# Mutations in an antibody Fv modelled against a bacterial putative quinol monooxygenase

The starting Fv sat mainly on the helical stretch from Gln65 to Gln76 of the target, a bacterial putative quinol monooxygenase. Heavy CDR-H2 met Leu70 and Arg74, CDR-H3 lay near Asp4 and His69, and light CDR-L1 covered Val72 and Gln76 and reached Ile92. All structures and binding effects were computed from models, and none was measured.

Target: MSSDNQAITVLGQVRAKARHEADVRAGLQALIEPARLESGCISYEMFEDVEHTGSFYFVEEWESQSALHLHVKRLQPHMNKILPMLSQQLQISVIRPPE

Starting Fv: VH: QVQLKESGPGLVAPSQSLSITCTVSGFSITDYDANWVRQPPEKGLEWLGMIEIDGSIAYNSALKSRLSITKDNSKSQVFLKMNSLQTDDTARYYCAMYHYDYLTVYWGQGTLVTVSA VL: NIMMTQSPSSLAVSAGEKVTMSCKSSQSLYLLVYKKNDFAWYQQKPGQSPKLLIYWASNRASGVPDRFTGSGSGTDFTLTINSVQTEDLAVYYCHQDLDGVTFGGGTKLEIK

Here is the predicted structure of the unmutated complex.
């Protein structure tokens, strides 16, 4: 495990079911500004695949493990509402620069 | 050595306020969510509220109007105030420190508060 | 507002017997980022403060004997004591801290 004070990057991939693309997009977009205002958020960016409507990507950076801890707890209820509209299991990775 | 010590009034008259201080030694409280939990005699555990690492506060919704939680990181102290006590508020009141690693948690021994005329 | 429902509320067994108790949450406790359940079991022996027994639904806390096994995921969780000892007399509480904190109502374990 990395140091508690080392910056942490999170990569997410989210794919909406057909007929749910707009609802998923809106639900995910609503998370962005609140996340950016959280203590310890360095960046929080959302992208949509140009060739696959309803495929979304997140690139997040957090100052520390404690900052990510608070975000994870606050995020979960909102994601639980989105999960039934997803066509695939979420792909989430917590990553760091290679050694 | 890690210690959490709750300090409170022991006996409180109905309709009065309760103030309890949790004093922590042996670690820094800055990396912990600080929680208050009570247990009436012969009954289960009831969460009252917490003050999170970043100072954000959450309360048990049934009790929210009567509760105030604050902390002082420099003194390693967490404070609970509860207003308008009634006899069914008689309980042992605990502070508990939850680390962001999800596995480190420290509990105080609790302080008994009796609400009686 | 996550509700935690434990069953049974009490049970009595002889030393050496296997014990199973369950807990259901009103919402999934599976943290998507960590791929783990934000679920714990606490043990409270008479006259003592609660003690963390199991974290992440299935990991034994330091010093907890191998006879204690946590299992389950999402909304359904189980604590098993493989061969109950007399010192296991306690109330066992399930616990979530994903949205505030909620304890289950407790399962009182008595040794005949």
């Amino acid at each position: 495990m990395s140091s508690d004070n080392q910056a942490i990057t999170v990569l997410g991939q989210v794919r909406a079911k057909a007929r749910h693309e707009a609802d998923v997009r809106a639900g995910l977009q609503a998370l962005i500004e609140p996340a950016r205002l959280e203590s310890g958020c360095i960046s929080y960016e959302m992208f949509e695949d140009v060739e696959h409507t309803g495929s979304f990507y997140f690139v997040e950076e957090w100052e520390s493990q404690s900052a990510l801890h608070l975000h994870v707890k606050r995020l979960q209820p909102h994601m639980n509402k989105i999960l039934p509209m997803l066509s695939q299991q979420l792909q989430i990775s917590v990553i760091r620069p290679p050694e | 050595q890690v210690q959490l010590k709750e300090s409170g009034p022991g006996l409180v008259a109905p309709s009065q306020s309760l103030s309890i201080t949790c004093t922590v030694s042996g670690f820094s409280i800055t990396d912990y969510d600080a929680n208050w939990v009570r247990q009436p005699p012969e009954k289960g555990l009831e969460w009252l509220g917490m003050i999170e690492i970043d100072g954000s506060i959450a309360y048990n919704s049934a009790l929210k109007s009567r509760l105030s939680i604050t902390k002082d990181n420099s003194k390693s102290q967490v404070f609970l105030k509860m207003n308008s006590l009634q006899t069914d508020d008689t309980a042992r009141y605990y502070c508990a420190m939850y680390h962001y690693d999800y596995l480190t948690v420290y509990w105080g021994q609790g302080t008994l508060v009796t609400v009686s005329a | 507002n996550i509700m935690m429902t434990q069953s049974p509320s009490s049970l009595a067994v002889s030393a050496g017997e296997k014990v199973t108790m369950s807990c259901k949450s009103s919402q999934s406790l599976y943290l998507l980022v960590y791929k783990k359940n934000d679920f714990a079991w606490y043990q409270q022996k008479p006259g003592q403060s609660p003690k963390l027994l199991i974290y992440w639904a299935s990991n034994r806390a330091s010093g907890v004997p191998d006879r204690f096994t946590g299992s389950g995921s999402g909304t359904d969780f189980t604590l098993t004591i493989n061969s109950v000892q007399t010192e296991d007399l306690a109330v066992y509480y399930c616990h979530q801290d994903l949205d505030g904190v909620t304890f289950g109502g407790g399962t009182k374990l008595e040794i005949k």

Numbering is sequential along each chain. Antibody residues are labelled heavy or light, and unlabelled residues belong to the target. Each variant was compared with the parent sequence, the best design up to that point.

## Heavy p.Asp31Gly and p.Glu52Gln, light p.Leu32Asn

Heavy Asp31 had no steady contact, and heavy Glu52 formed a salt bridge with Arg74. Light Leu32 touched Gln76, Met79, Leu83 and Leu90. The variant was predicted to improve binding and became the parent sequence. The salt bridge disappeared, but light Asn32 kept the backbone hydrogen bond to Gln76 and added a second, which may have compensated.

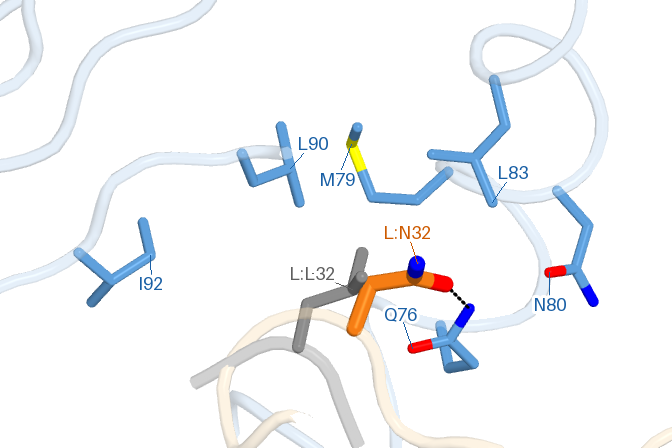
Light p.Leu32Asn near Gln76 and Leu83, with the old side chain gray, the new one orange and target residues blue. Each close-up shows one of several predicted models, with close polar atoms joined by dashes; some don't hold up in repeat predictions, and the text doesn't count them.

## Heavy p.Ser56Ala, light p.Tyr34Gln

Heavy Ser56 hydrogen-bonded to Arg74, while light Tyr34 bonded to His69 and rested on it and Val72. A large predicted loss followed. Alanine lacked the hydroxyl for Arg74, and glutamine still bonded to His69 but no longer packed against it. Either could have contributed.

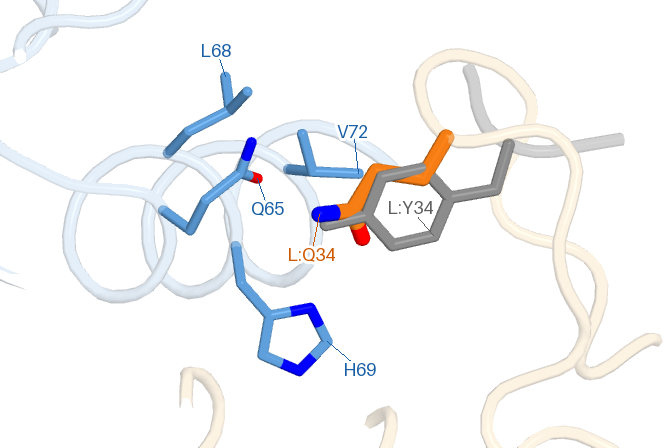
Light p.Tyr34Gln beside His69 and Val72.

## Light p.Val33Tyr and p.Tyr34Phe

Light Val33 touched Val72 and Ile92, and light Tyr34 lay on His69 and Val72. The pair gave a large predicted gain and was carried forward. Light Tyr33 reached Val10, Leu68, Val72, Leu75 and Ile92 and hydrogen-bonded to Glu60, apparently filling a greasy pocket with a polar partner for its hydroxyl. Light Phe34 gave up the His69 hydrogen bond but added Leu68.

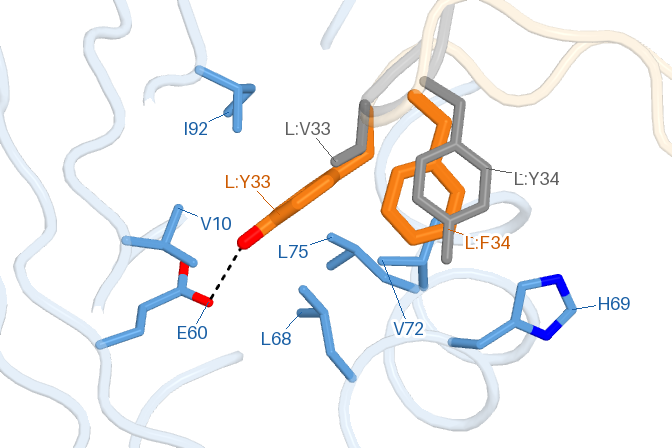
Light p.Val33Tyr and p.Tyr34Phe among Val10, Glu60, Leu68, His69 and Val72.

## Heavy p.Asp54Tyr, light p.Asp38Leu

Heavy Asp54 lay against Leu70 and paired with Arg74, whereas light Asp38 only grazed His69 and Lys73. The mutations were predicted to impair binding severely. No reliable placement emerged, possibly because both removed acids near basic target residues.

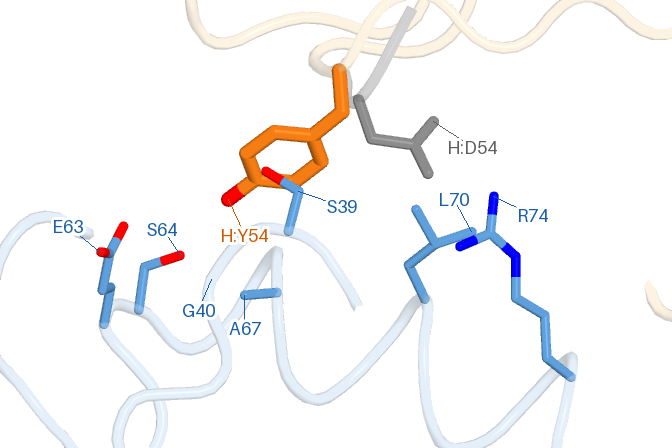
Heavy p.Asp54Tyr near Leu70 and Arg74, overlaid on the parent pose.

## Heavy p.Asp54Phe, light p.Phe34Arg

Heavy Asp54 held Arg74, and light Phe34 covered Leu68, His69 and Val72. The predicted loss was large, and the binding mode uncertain. Breaking a salt bridge and placing a charge on a largely nonpolar patch were both plausible causes.

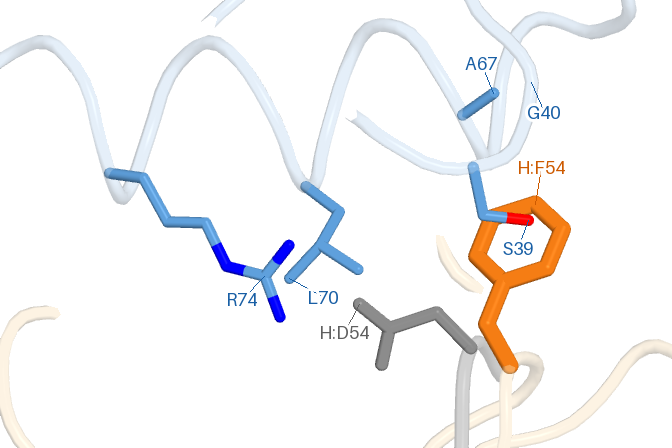
Heavy p.Asp54Phe near Leu70 and Arg74, overlaid on the parent pose.

## Heavy p.Ser56Gly, light p.Tyr33Ala

Heavy Ser56 bonded to Arg74, and light Tyr33 occupied the pocket by Glu60. This combination was predicted to impair binding greatly. Light Ala33 touched only Val72, probably leaving the pocket empty, and heavy Gly56 lost the hydrogen bond.

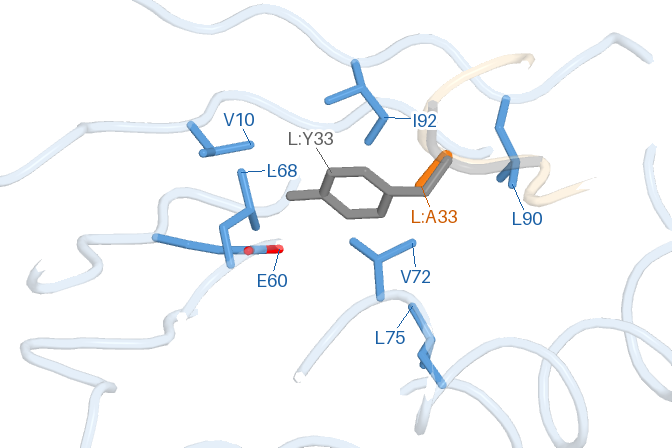
Light p.Tyr33Ala facing Val10, Glu60, Val72 and Ile92.

## Heavy p.Asp54Thr, light p.Trp56Lys

Heavy Asp54 paired with Arg74, and light Trp56, in CDR-L2, leaned on His69. The result was a large predicted loss without a dependable pose. Removing an acid and adding a base may have suited this partly basic surface poorly.

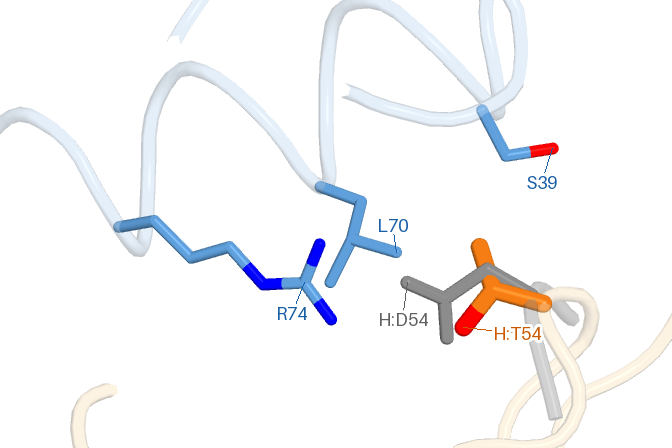
Heavy p.Asp54Thr near Leu70 and Arg74, overlaid on the parent pose.

## Heavy p.Ile53Asn and p.Ser56Lys

Heavy Ile53 touched Ser66, and heavy Ser56 bonded to Arg74. The variant was predicted to impair binding. Heavy Asn53 met Leu70 instead, while heavy Lys56 brought a positive charge close to Arg74, probably trading a hydrogen bond for repulsion.

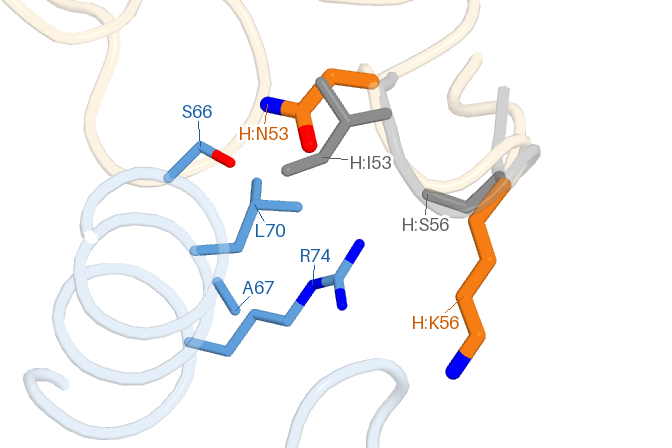
Heavy p.Ile53Asn and p.Ser56Lys beside Ser66, Leu70 and Arg74.

## Heavy p.Tyr100Ala, light p.Leu98Met

Heavy Tyr100 lay on Ser66 and His69, bonding to the latter through its backbone, and light Leu98 brushed Lys73. Predicted binding was essentially unchanged, and the parent sequence stayed. Heavy Ala100 still touched both residues and light Met98 reached Gln76, suggesting that the ring was dispensable.

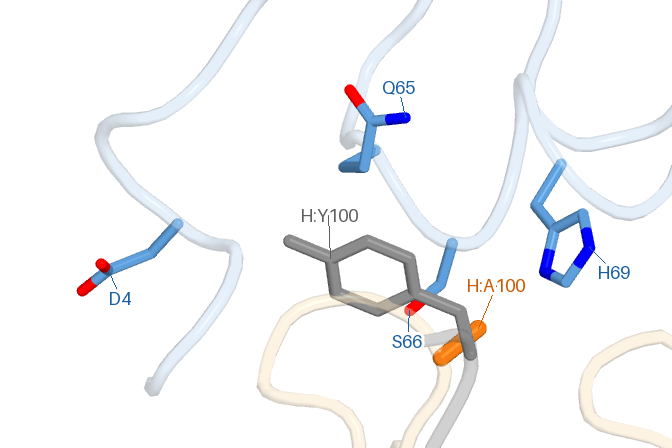
Heavy p.Tyr100Ala beside Ser66 and His69.

## Heavy p.Asp54Tyr and p.Tyr100His, light p.Leu31Trp

Heavy Asp54 engaged Arg74, heavy Tyr100 met Ser66 and His69, and light Leu31 lay on Val72 and Gln76. Together the mutations brought a large predicted loss. The complex could not be placed reliably, perhaps owing to the missing salt bridge or the tryptophan's bulk.

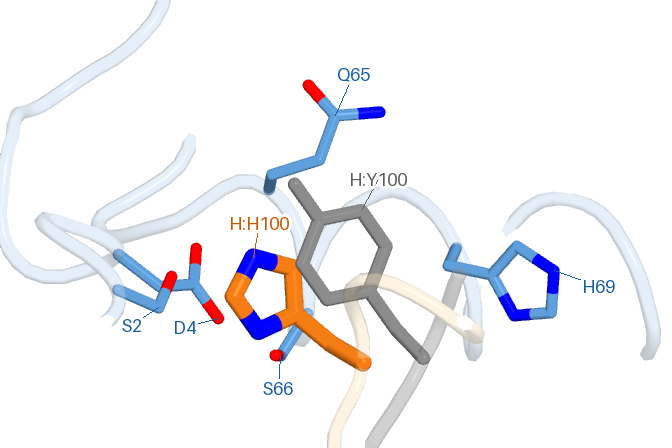
Heavy p.Tyr100His near Ser66 and His69, overlaid on the parent pose.

## Heavy p.Ile53Asn, light p.Tyr30Leu and p.Lys35Leu

Heavy Ile53 touched Ser66, light Tyr30 grazed Gln76, and light Lys35 bonded to the Leu90 backbone. A large loss was predicted, with no trustworthy pose. Leucine's side chain could not replace the lysine's hydrogen bond, although the cause remained unresolved.

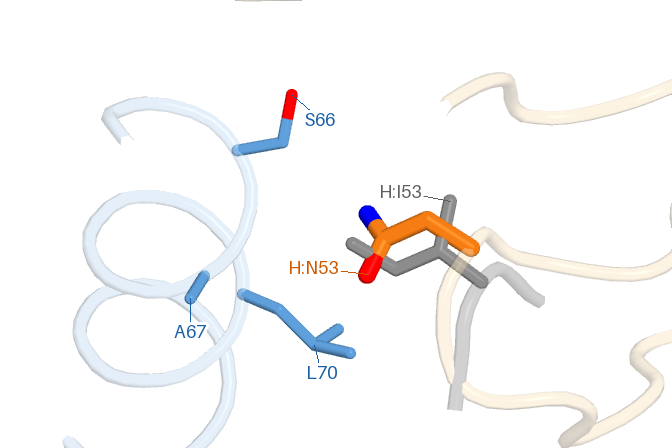
Heavy p.Ile53Asn near Ser66 and Leu70.

## Heavy p.Tyr100Ser, light p.Asn32Lys

Heavy Tyr100 rested on Ser66 and His69, and light Asn32 hydrogen-bonded to Gln76. These mutations were predicted to impair binding markedly, and the pose was uncertain. Since alanine had been tolerated at heavy position 100, the long, charged lysine seemed the likelier cause.

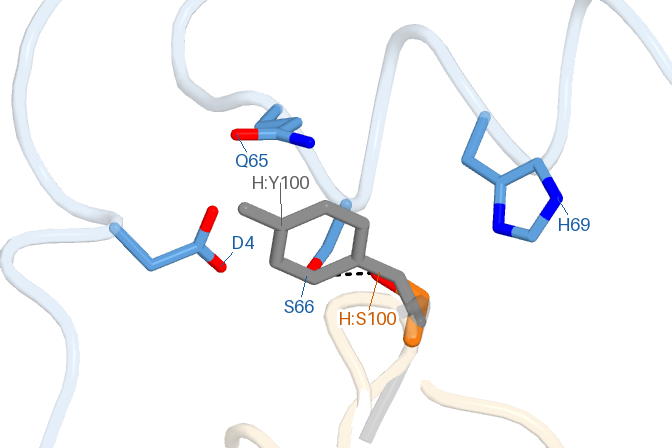
Heavy p.Tyr100Ser near Ser66 and His69.

## Heavy p.Tyr100Leu, light p.Asp38Glu

Heavy Tyr100 contacted Ser66 and His69, while light Asp38 scarcely reached His69 and Lys73. A predicted gain made this variant the parent sequence. Heavy Leu100 kept those contacts and added nonpolar Leu70. Light Glu38, one methylene longer, bonded to His69 and packed against it and Lys73. Better reach at either site may have helped.

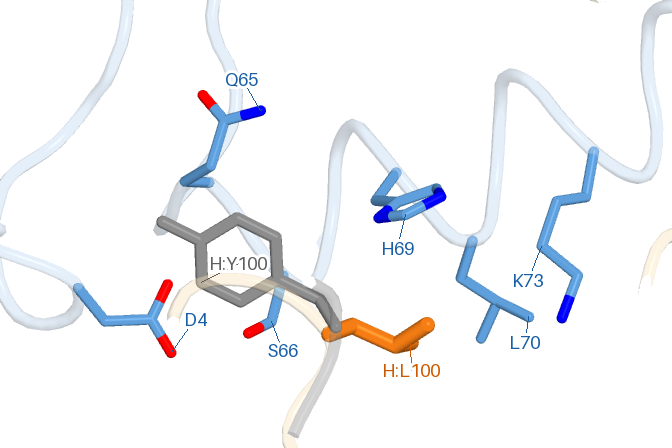
Heavy p.Tyr100Leu among Ser66, His69 and Leu70.

## Heavy p.Leu100Met, light p.Leu31Gln

Heavy Leu100 touched Ser66, His69 and Leu70, and light Leu31 spanned Val72, Lys73 and Gln76. The predicted loss was large. Heavy Met100 lost Ser66 and the backbone bond to His69, while light Gln31 bonded to Gln76 but left Lys73. The new hydrogen bond apparently could not offset poorer packing.

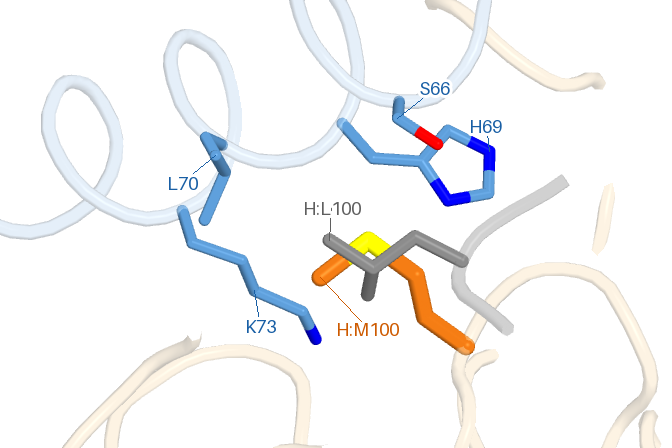
Heavy p.Leu100Met among Ser66, His69 and Leu70.

## Heavy p.Asp54Leu and p.Leu100Arg

Heavy Asp54 paired with Arg74, and heavy Leu100 lay against Ser66, His69 and Leu70. The pair was predicted to impair binding severely and left the docking unresolved. Both mutations added net positive charge, which Lys73 and Arg74 may have repelled.

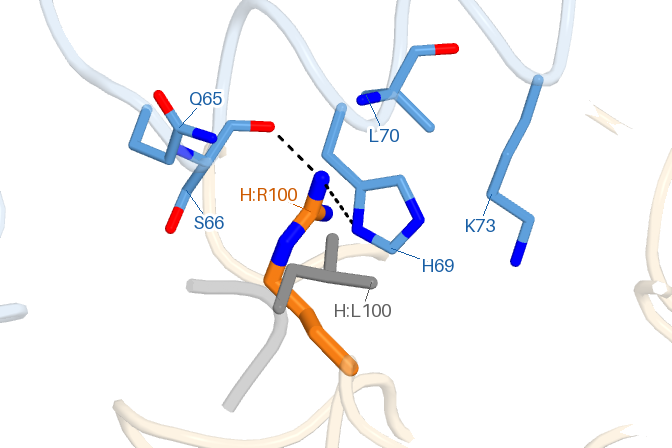
Heavy p.Leu100Arg near His69, Leu70 and Lys73.

## Light p.Asn32Asp and p.Glu38Met

Light Asn32 bonded to Gln76 and touched Leu83, while light Glu38 engaged His69 and Lys73. A large predicted loss resulted. Light Asp32 kept its contacts, and light Met38 kept its packing but lost the His69 hydrogen bond. These modest changes did not fully explain the outcome, though moving an acid from Lys73 to the vicinity of Leu83 may have been costly.

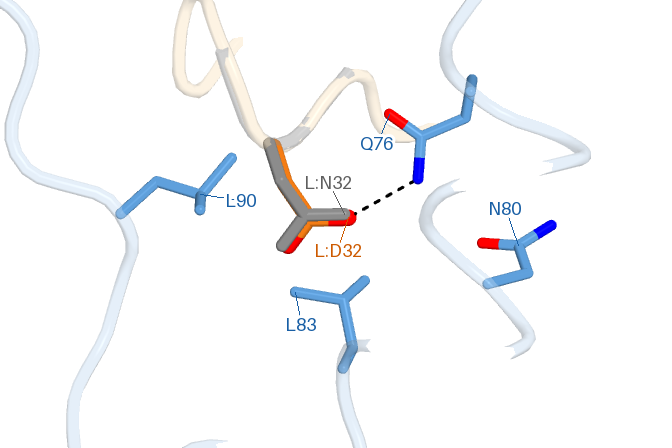
Light p.Asn32Asp beside Gln76 and Leu83.

## Light p.Leu31Arg and p.Asp97Asn

Light Leu31 covered Val72, Lys73 and Gln76, and light Asp97 bonded to Lys73 through its backbone. The variant was predicted to impair binding greatly, and no credible pose was found. Adding a base and removing an acid beside Lys73 probably disfavored the approach.

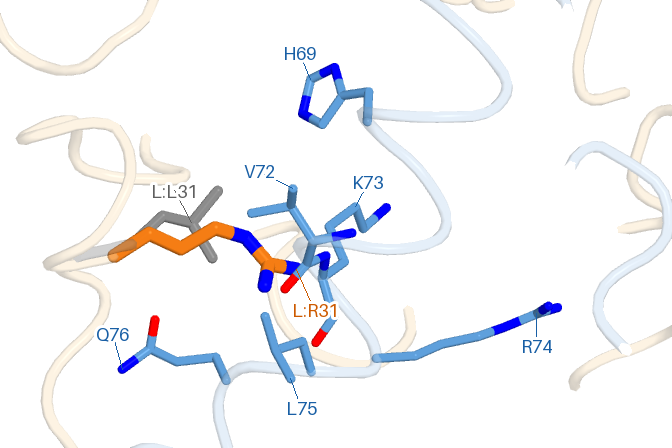
Light p.Leu31Arg near Val72, Lys73 and Gln76, overlaid on the parent pose.

## The resulting design and the target's preferences

The best design carried heavy p.Asp31Gly, p.Glu52Gln and p.Tyr100Leu with light p.Leu32Asn, p.Val33Tyr, p.Tyr34Phe and p.Asp38Glu. It showed a large predicted gain over the start and a confidently modelled interface.

Final Fv: VH: QVQLKESGPGLVAPSQSLSITCTVSGFSITGYDANWVRQPPEKGLEWLGMIQIDGSIAYNSALKSRLSITKDNSKSQVFLKMNSLQTDDTARYYCAMYHLDYLTVYWGQGTLVTVSA VL: NIMMTQSPSSLAVSAGEKVTMSCKSSQSLYLNYFKKNEFAWYQQKPGQSPKLLIYWASNRASGVPDRFTGSGSGTDFTLTINSVQTEDLAVYYCHQDLDGVTFGGGTKLEIK

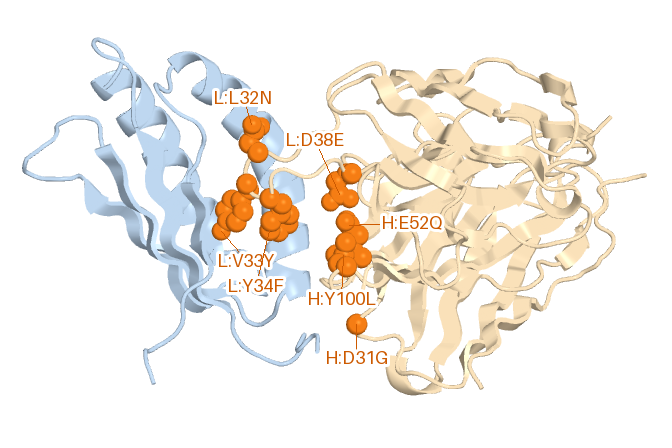
The final complex, with the target pale blue, the Fv pale orange and side chains that differ from the start as orange spheres.

Because mutations always came in combinations, individual preferences remained inferences. The predictions favored a nonpolar core in light CDR-L1: tyrosine at 33 filling the pocket by Glu60, phenylalanine at 34 over Leu68 and His69, and leucine at 31 on Val72. Leucine also suited heavy position 100, against His69 and Leu70.

Around this core they favored matched polar groups: heavy Asp54 and Ser56 at Arg74, light Glu38 at His69 and Lys73, and neutral light Asn32 at Gln76. They disfavored emptying the pocket, adding positive charge near Lys73 or Arg74, and replacing heavy Asp54, whose loss always coincided with an uncertain pose.